Interviewer: What is the target?

Designer: A SWIRM domain-containing protein from the sponge Amphimedon queenslandica, possibly just one domain of it. The site spans loops and helices, mixing hydrophobic and charged side chains.

Interviewer: Here is the target sequence: MCSTGKTKYSLTPLNITYSPGVEQLDHEEKQICSVHRILPDVYLHCKGVMIAESRKCGGKLRLMDARKLCRIDVNKTRKIYNHLVSKKLVQPPS

The starting design is this 86-residue minibinder: QLSKKEIKKTIKFMFYLLELDANSKEIKDTVDYIFQSLVFKNPNAKEFIAKEIVKLLKSGKYKKMKKFVELYFDEDMLKLIKKYLQ

Backbone model:
């Protein structure tokens, strides 16, 4: 019997093969977009605005500010933000 | 930017697609494309979008969708839908 009732549809990777902007993503970014179901052009926009904003603040960016800039779901924003932090493209506040 | 009328039509189209075959990966991906684009291009309409979704859920025409709501909507949208779904 089902132990939860939660389905697995939200965990299915998004097919981004023909999505606008996919050709601009590296392998890790394609995996992030596919696994977390983020459109490539949305990802690229959020990446761009996060990096641009961090440059105004000495390379630093709070997740709260990233969310206001991206205007998408907080969980998708967090995935993008954490990736940029891991690549040292933005820094969390000290 | 879309008018409120165009947003309503888009949401009804999403529900129409899911009623055709909610288990089809192609339909689920298409609906996700449409929904992400709708919210992203209309950032000030998020509450209106949630209210229209709730109207369709309450209409009784989309009984399968009520079962699958948590699969198709992100946490922020789900909070708004649950707020208005009473």
């Amino acid at each position: 019997m089902c132990s939860t009732g939660k389905t697995k549809y939200s965990l299915t990777p998004l097919n981004i093969t023909y999505s606008p902007g996919v050709e601009q993503l590296d392998h890790e970014e394609k995996q992030i977009c596919s696994v977390h179901r983020i459109l490539p052009d949305v990802y690229l926009h959020c990446k761009g605005v996060m990096i641009a904003e961090s440059r105004k603040c000495g390379g630093k960016l709070r997740l709260m500010d990233a969310r206001k800039l991206c205007r998408i779901d907080v969980n998708k924003t967090r995935k993008i933000y954490n990736h940029l932090v891991s690549k040292k493209l933005v820094q969390p506040p000290s | 930017q879309l008018s409120k009328k165009e947003i309503k039509k888009t949401i009804k189209f999403m529900f129409y697609l899911l009623e055709l075959d909610a288990n089809s990966k192609e339909i689920k991906d298409t609906v996700d494309y449409i929904f992400q684009s709708l919210v992203f291009k209309n950032p000030n309409a998020k509450e209106f979008i949630a209210k229209e979704i709730v109207k369709l859920l309450k209409s009784g025409k989309y009984k399968k969708m009520k079962k699958f709501v948590e699969l198709y909507f992100d946490e922020d949208m789900l909070k708004l839908i649950k707020k208005y779904l009473q």

How do they meet?

Designer: Binder helix 2 runs past target Leu14, Arg37, Leu39 and Val42. Helix 4 touches the target's N-terminal stretch, and the start of helix 5 meets target Asp73. All structures and outcomes here are computed, and no experiment supports them.

Interviewer: What comes of Tyr33Phe with Asp74Arg?

Designer: The pair is predicted to be severely damaging. On helix 2, Tyr33 rests against target Leu39, while Asp74, in a loop, forms a salt bridge with target Lys76 beside target Asp73. Arginine might suit that acid but repel the lysine, and phenylalanine drops a hydroxyl. The variant has no reliable pose, and neither edit can be singled out.

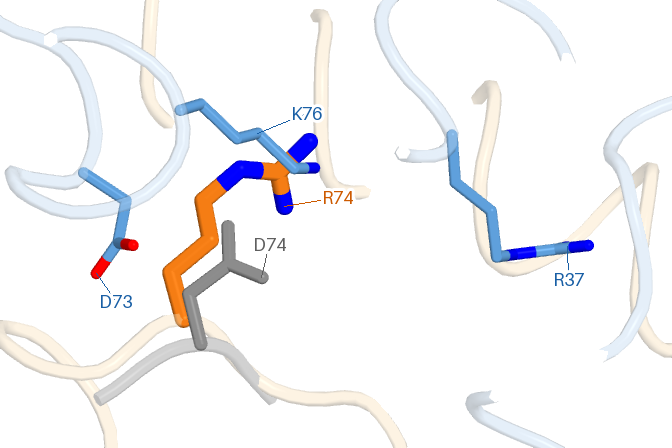
Asp74Arg overlaid on the earlier pose, with the old side chain gray, the new one orange, and target Arg37, Asp73 and Lys76 blue. Dashes in these pictures mark polar contacts in a single prediction; only those that persist from model to model count as bonds in the text.

Interviewer: And Lys25Pro with Asp76Glu?

Designer: It underperforms the starting design in silico. Lys25 touches target Thr12 and hydrogen-bonds to the Pro13 backbone, while Asp76 on helix 5 pairs with target Arg67. The new contacts are uncertain. Proline may disturb helix 2, or the longer acid may fit poorly.

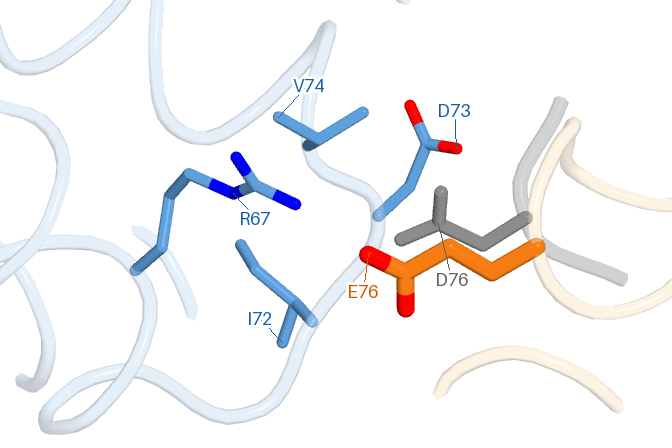
Asp76Glu beside target Arg67, Ile72, Asp73 and Val74.

Interviewer: What about Asp29Phe with Gln36Phe?

Designer: That is expected to reduce affinity sharply. Both sit on helix 2. Asp29 forms a salt bridge with target Arg37, touches Leu14 and hydrogen-bonds to the Asn15 backbone. Gln36 bonds to the target backbone at Arg37 and Leu39. Phenylalanine rings cannot supply those polar links, which may explain why no clear placement emerges.

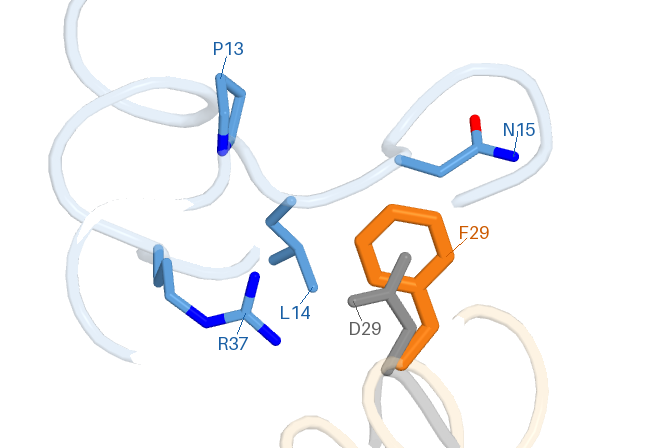
Asp29Phe overlaid on the earlier pose, near target Leu14, Asn15 and Arg37.

Interviewer: How does Asp29Gln fare alone?

Designer: It underperforms badly in silico, with no dependable pose. Glutamine can still hydrogen-bond, but it is longer and neutral, suggesting that the spot beside target Arg37 needs aspartate's charge, its short reach, or both.

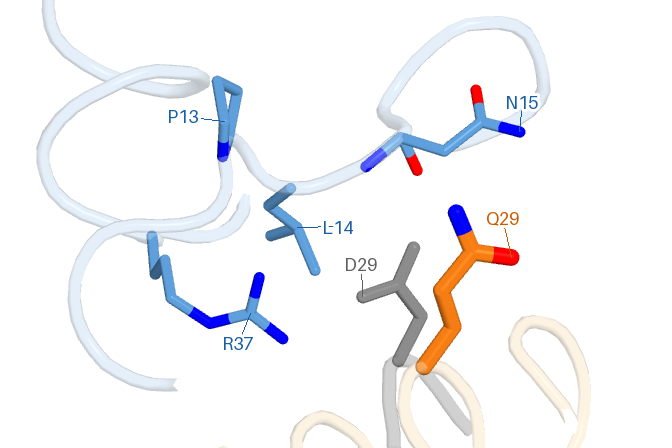
Asp29Gln overlaid on the earlier pose, near target Leu14, Asn15 and Arg37.

Interviewer: What happens with Asp76Tyr?

Designer: It is predicted to be tolerated, with no real gain, so the starting design remains the current lead. Aspartate's links to target Arg67, Asp73 and Val74 disappear, and tyrosine finds no lasting partner. Elsewhere, binder Tyr72 settles against target Leu11 and Arg37, and Lys25 bonds to target Thr12, while Lys28 leaves target Tyr9. Those gains, or relief from repulsion by target Asp73, may offset the losses.

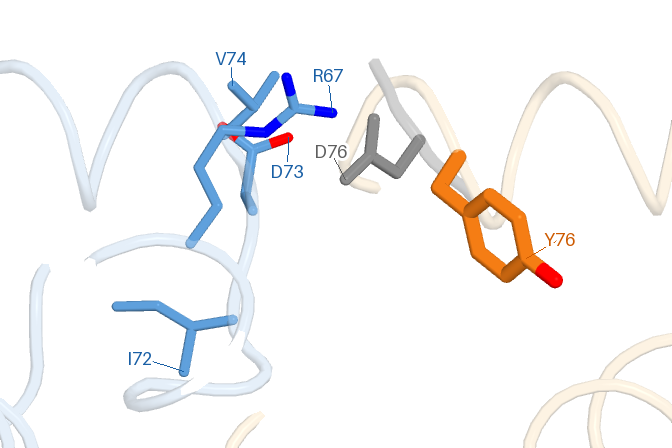
Asp76Tyr beside target Arg67, Ile72, Asp73 and Val74.

Interviewer: And Asp29Ala with Phe40Leu?

Designer: Together they are predicted to be highly damaging, leaving the placement unresolved. Alanine cannot pair with target Arg37. Phe40, further along helix 2, lies against target Val42 and His45, a surface leucine may cover less well. Their separate effects are unknown.

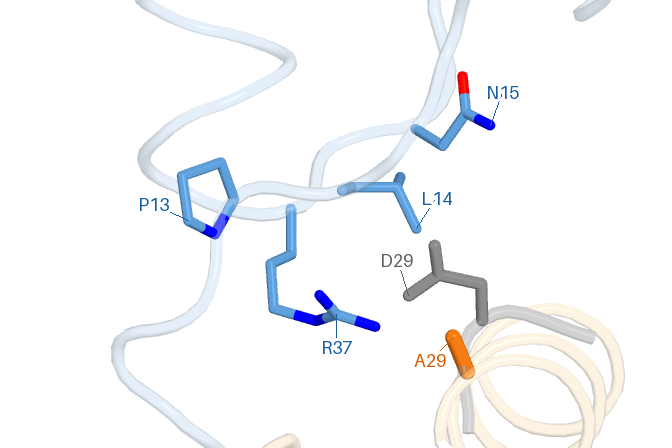
Asp29Ala overlaid on the earlier pose, near target Leu14, Asn15 and Arg37.

Interviewer: What does Asp29Val do?

Designer: A steep drop in affinity is expected, and no convincing pose appears. Valine could in principle touch target Leu14, but it offers nothing polar to Arg37 or Asn15, and its branching suits helices poorly. The missing charge is common to every replacement tried here.

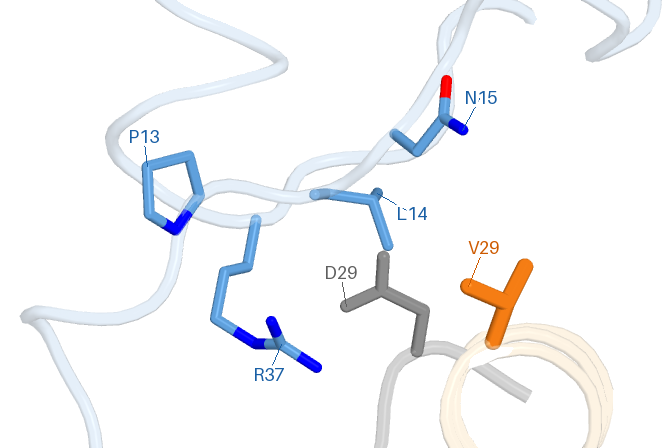
Asp29Val among target Pro13, Leu14, Asn15 and Arg37.

Interviewer: How about Lys25Asp with Gln36His?

Designer: This variant greatly underperforms in silico, and its contacts cannot be assigned. Aspartate removes a positive charge near target Arg37, but may be too short to reach Thr12. Histidine may miss glutamine's bonds to the target backbone. Either edit could be responsible.

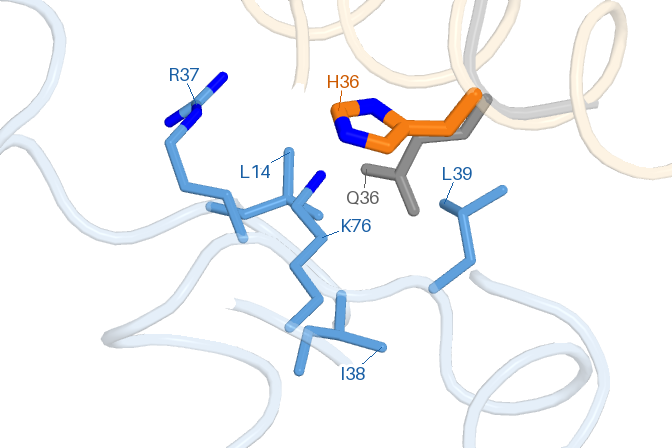
Gln36His overlaid on the earlier pose, near target Arg37, Ile38 and Leu39.

Interviewer: And Tyr33Ala?

Designer: It is expected to reduce affinity. The tyrosine ring covers target Leu39, and with only a methyl group there, the binder has no settled placement. Lost hydrophobic packing is the likely reason.

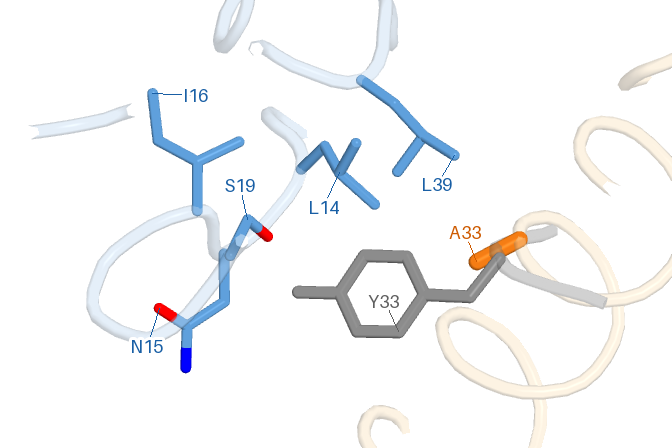
Tyr33Ala overlaid on the earlier pose, near target Leu14, Ile16 and Leu39.

Interviewer: What is the outcome for Leu71Pro?

Designer: It is predicted to be very damaging. Leu71 on helix 4 leans on target Tyr9 and Thr7, whereas the variant gives no trustworthy pose. Proline lacks the backbone hydrogen a helix uses, so distortion could matter as much as lost packing.

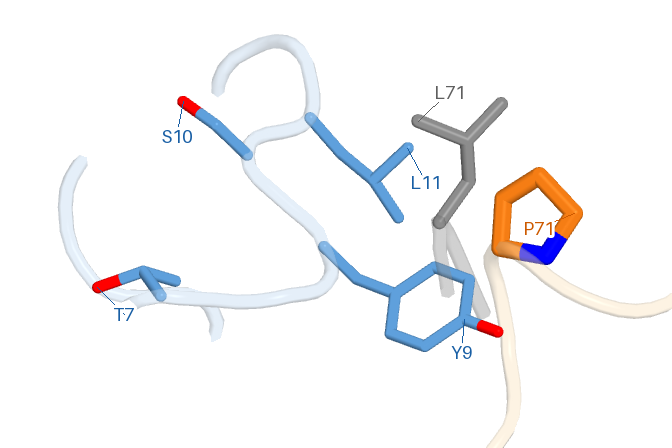
Leu71Pro beside target Thr7, Tyr9, Ser10 and Leu11.

Interviewer: And Phe40Asn with Leu71Gln?

Designer: Affinity is expected to fall substantially. Both edits put polar amides where hydrophobic side chains meet the target, at its Val42 and Tyr9 respectively. Burying amides may be costly, but the pose is uncertain and the effects are inseparable.

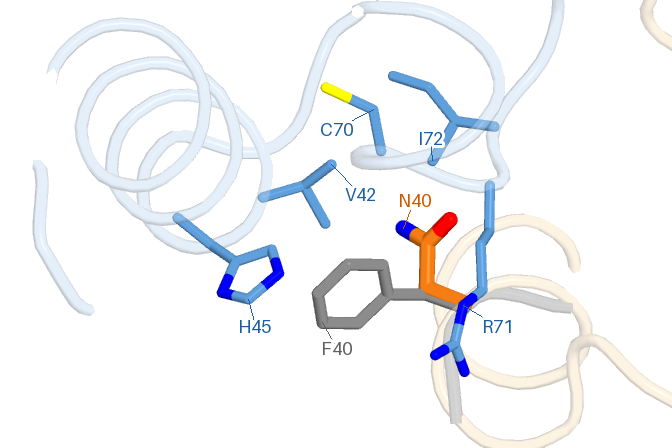
Phe40Asn overlaid on the earlier pose, near target Val42, His45 and Ile72.

Interviewer: What about Lys25Glu with Ser59Thr?

Designer: It outperforms the starting design in silico and becomes the current lead, carrying both edits forward. Glu25 hydrogen-bonds to target Thr12 in place of lysine's bond to Pro13, and the like-charge pairing with target Arg37 disappears. Some contacts lapse, including binder Lys28 with target Tyr9 and binder Asp29 with target Asn15. Position 59 on helix 3 has no stable target contact either way, so charge relief at 25 is plausible, though not isolated.

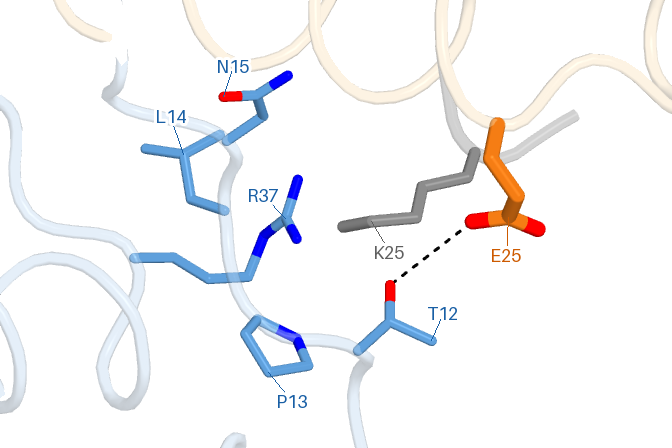
Lys25Glu near target Thr12, Pro13 and Arg37.

Interviewer: How does Lys67Glu fare?

Designer: It is predicted to be strongly advantageous and joins the current lead. Neither side chain at this helix 4 position holds a target contact. Binder Asp29 regains its bond to target Asn15, and Asp74 adds packing against target Lys76, while Gln36 loses its bond to target Leu39. These shifts do not clearly explain so large a gain. Longer-range attraction to the target's basic residues is one possibility.

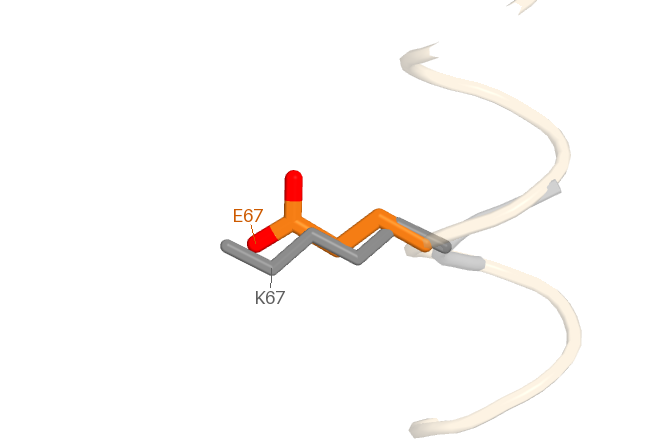
Lys67Glu, with no target residue close enough to be drawn.

Interviewer: And Glu25Arg with Lys28Arg?

Designer: The pair heavily underperforms the current lead in silico. Arg25 bonds to the backbone of target Pro13 instead of to Thr12. Position 28, also on helix 2, goes from grazing target Arg37 to resting on Tyr9, and the pose shifts. Restoring positive charge at 25 may be unfavorable, though Arg28 could contribute.

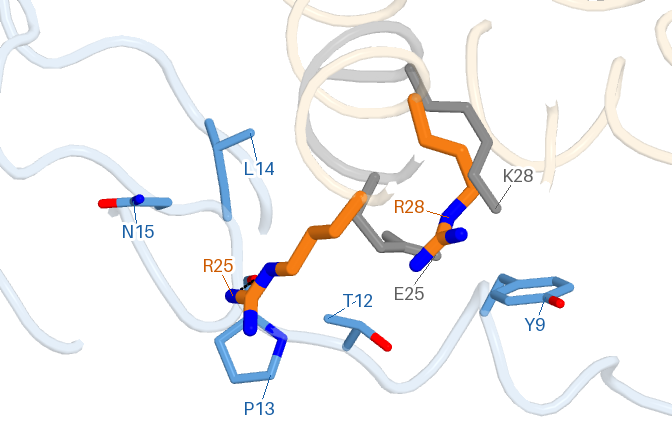
Glu25Arg and Lys28Arg near target Tyr9, Thr12 and Pro13.

Interviewer: What comes of Gln36Leu with Pro43Asn?

Designer: They are expected to reduce affinity greatly, and no firm pose results. Leucine cannot reproduce glutamine's hydrogen bond to the backbone of target Arg37. Pro43 touches target Arg71 from a loop that asparagine might loosen, so both edits are suspects.

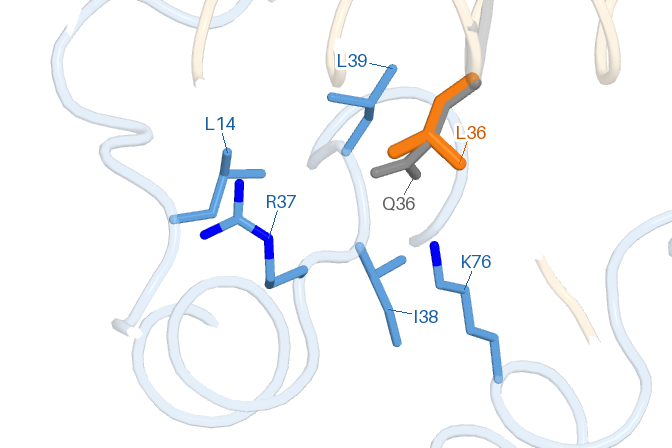
Gln36Leu overlaid on the earlier pose, near target Arg37, Ile38 and Leu39.

Interviewer: And Pro43Lys with Leu71Lys?

Designer: That variant underperforms the current lead in silico. Lys43 still touches target Arg71, and binder Asn44 gains a hydrogen bond to it. Lys71 rests on target Leu11, which leucine only brushes. The contacts do not explain the decline, though added positive charge near target Arg71 and Lys8 might.

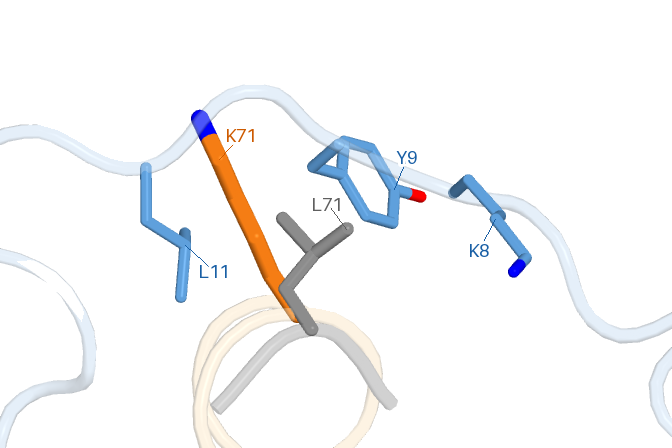
Leu71Lys beside target Lys8, Tyr9 and Leu11.

Interviewer: Which design is best overall?

Designer: The one carrying Lys25Glu, Ser59Thr and Lys67Glu. It far outperforms the start in silico, with moderate confidence in its predicted interface. Its sequence is: QLSKKEIKKTIKFMFYLLELDANSEEIKDTVDYIFQSLVFKNPNAKEFIAKEIVKLLKTGKYKKMKEFVELYFDEDMLKLIKKYLQ

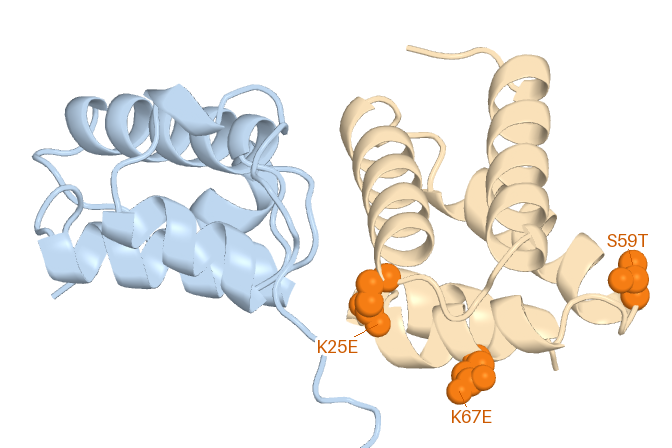
The final complex, with the target pale blue, the binder pale orange and side chains that differ from the start as orange spheres.

Interviewer: So what does this target want from a binder?

Designer: The predictions favor an interface carried by helix 2, with Asp29 and Asp32 pairing with target Arg37 and the Tyr33 ring covering target Leu39. Single edits support Asp29 and Tyr33 directly. The predictions also favor keeping Gln36 for bonding to the target backbone, Phe40 against target Val42, His45 and Ile72, and Asp74 beside target Lys76, although that evidence comes from paired edits.

Glutamate is favored at binder position 67 and probably at 25, while 76 accepts tyrosine. The changes to avoid are neutral replacements for Asp29, stripping the ring from position 33, proline at 71 and, more tentatively, extra positive charge facing this site.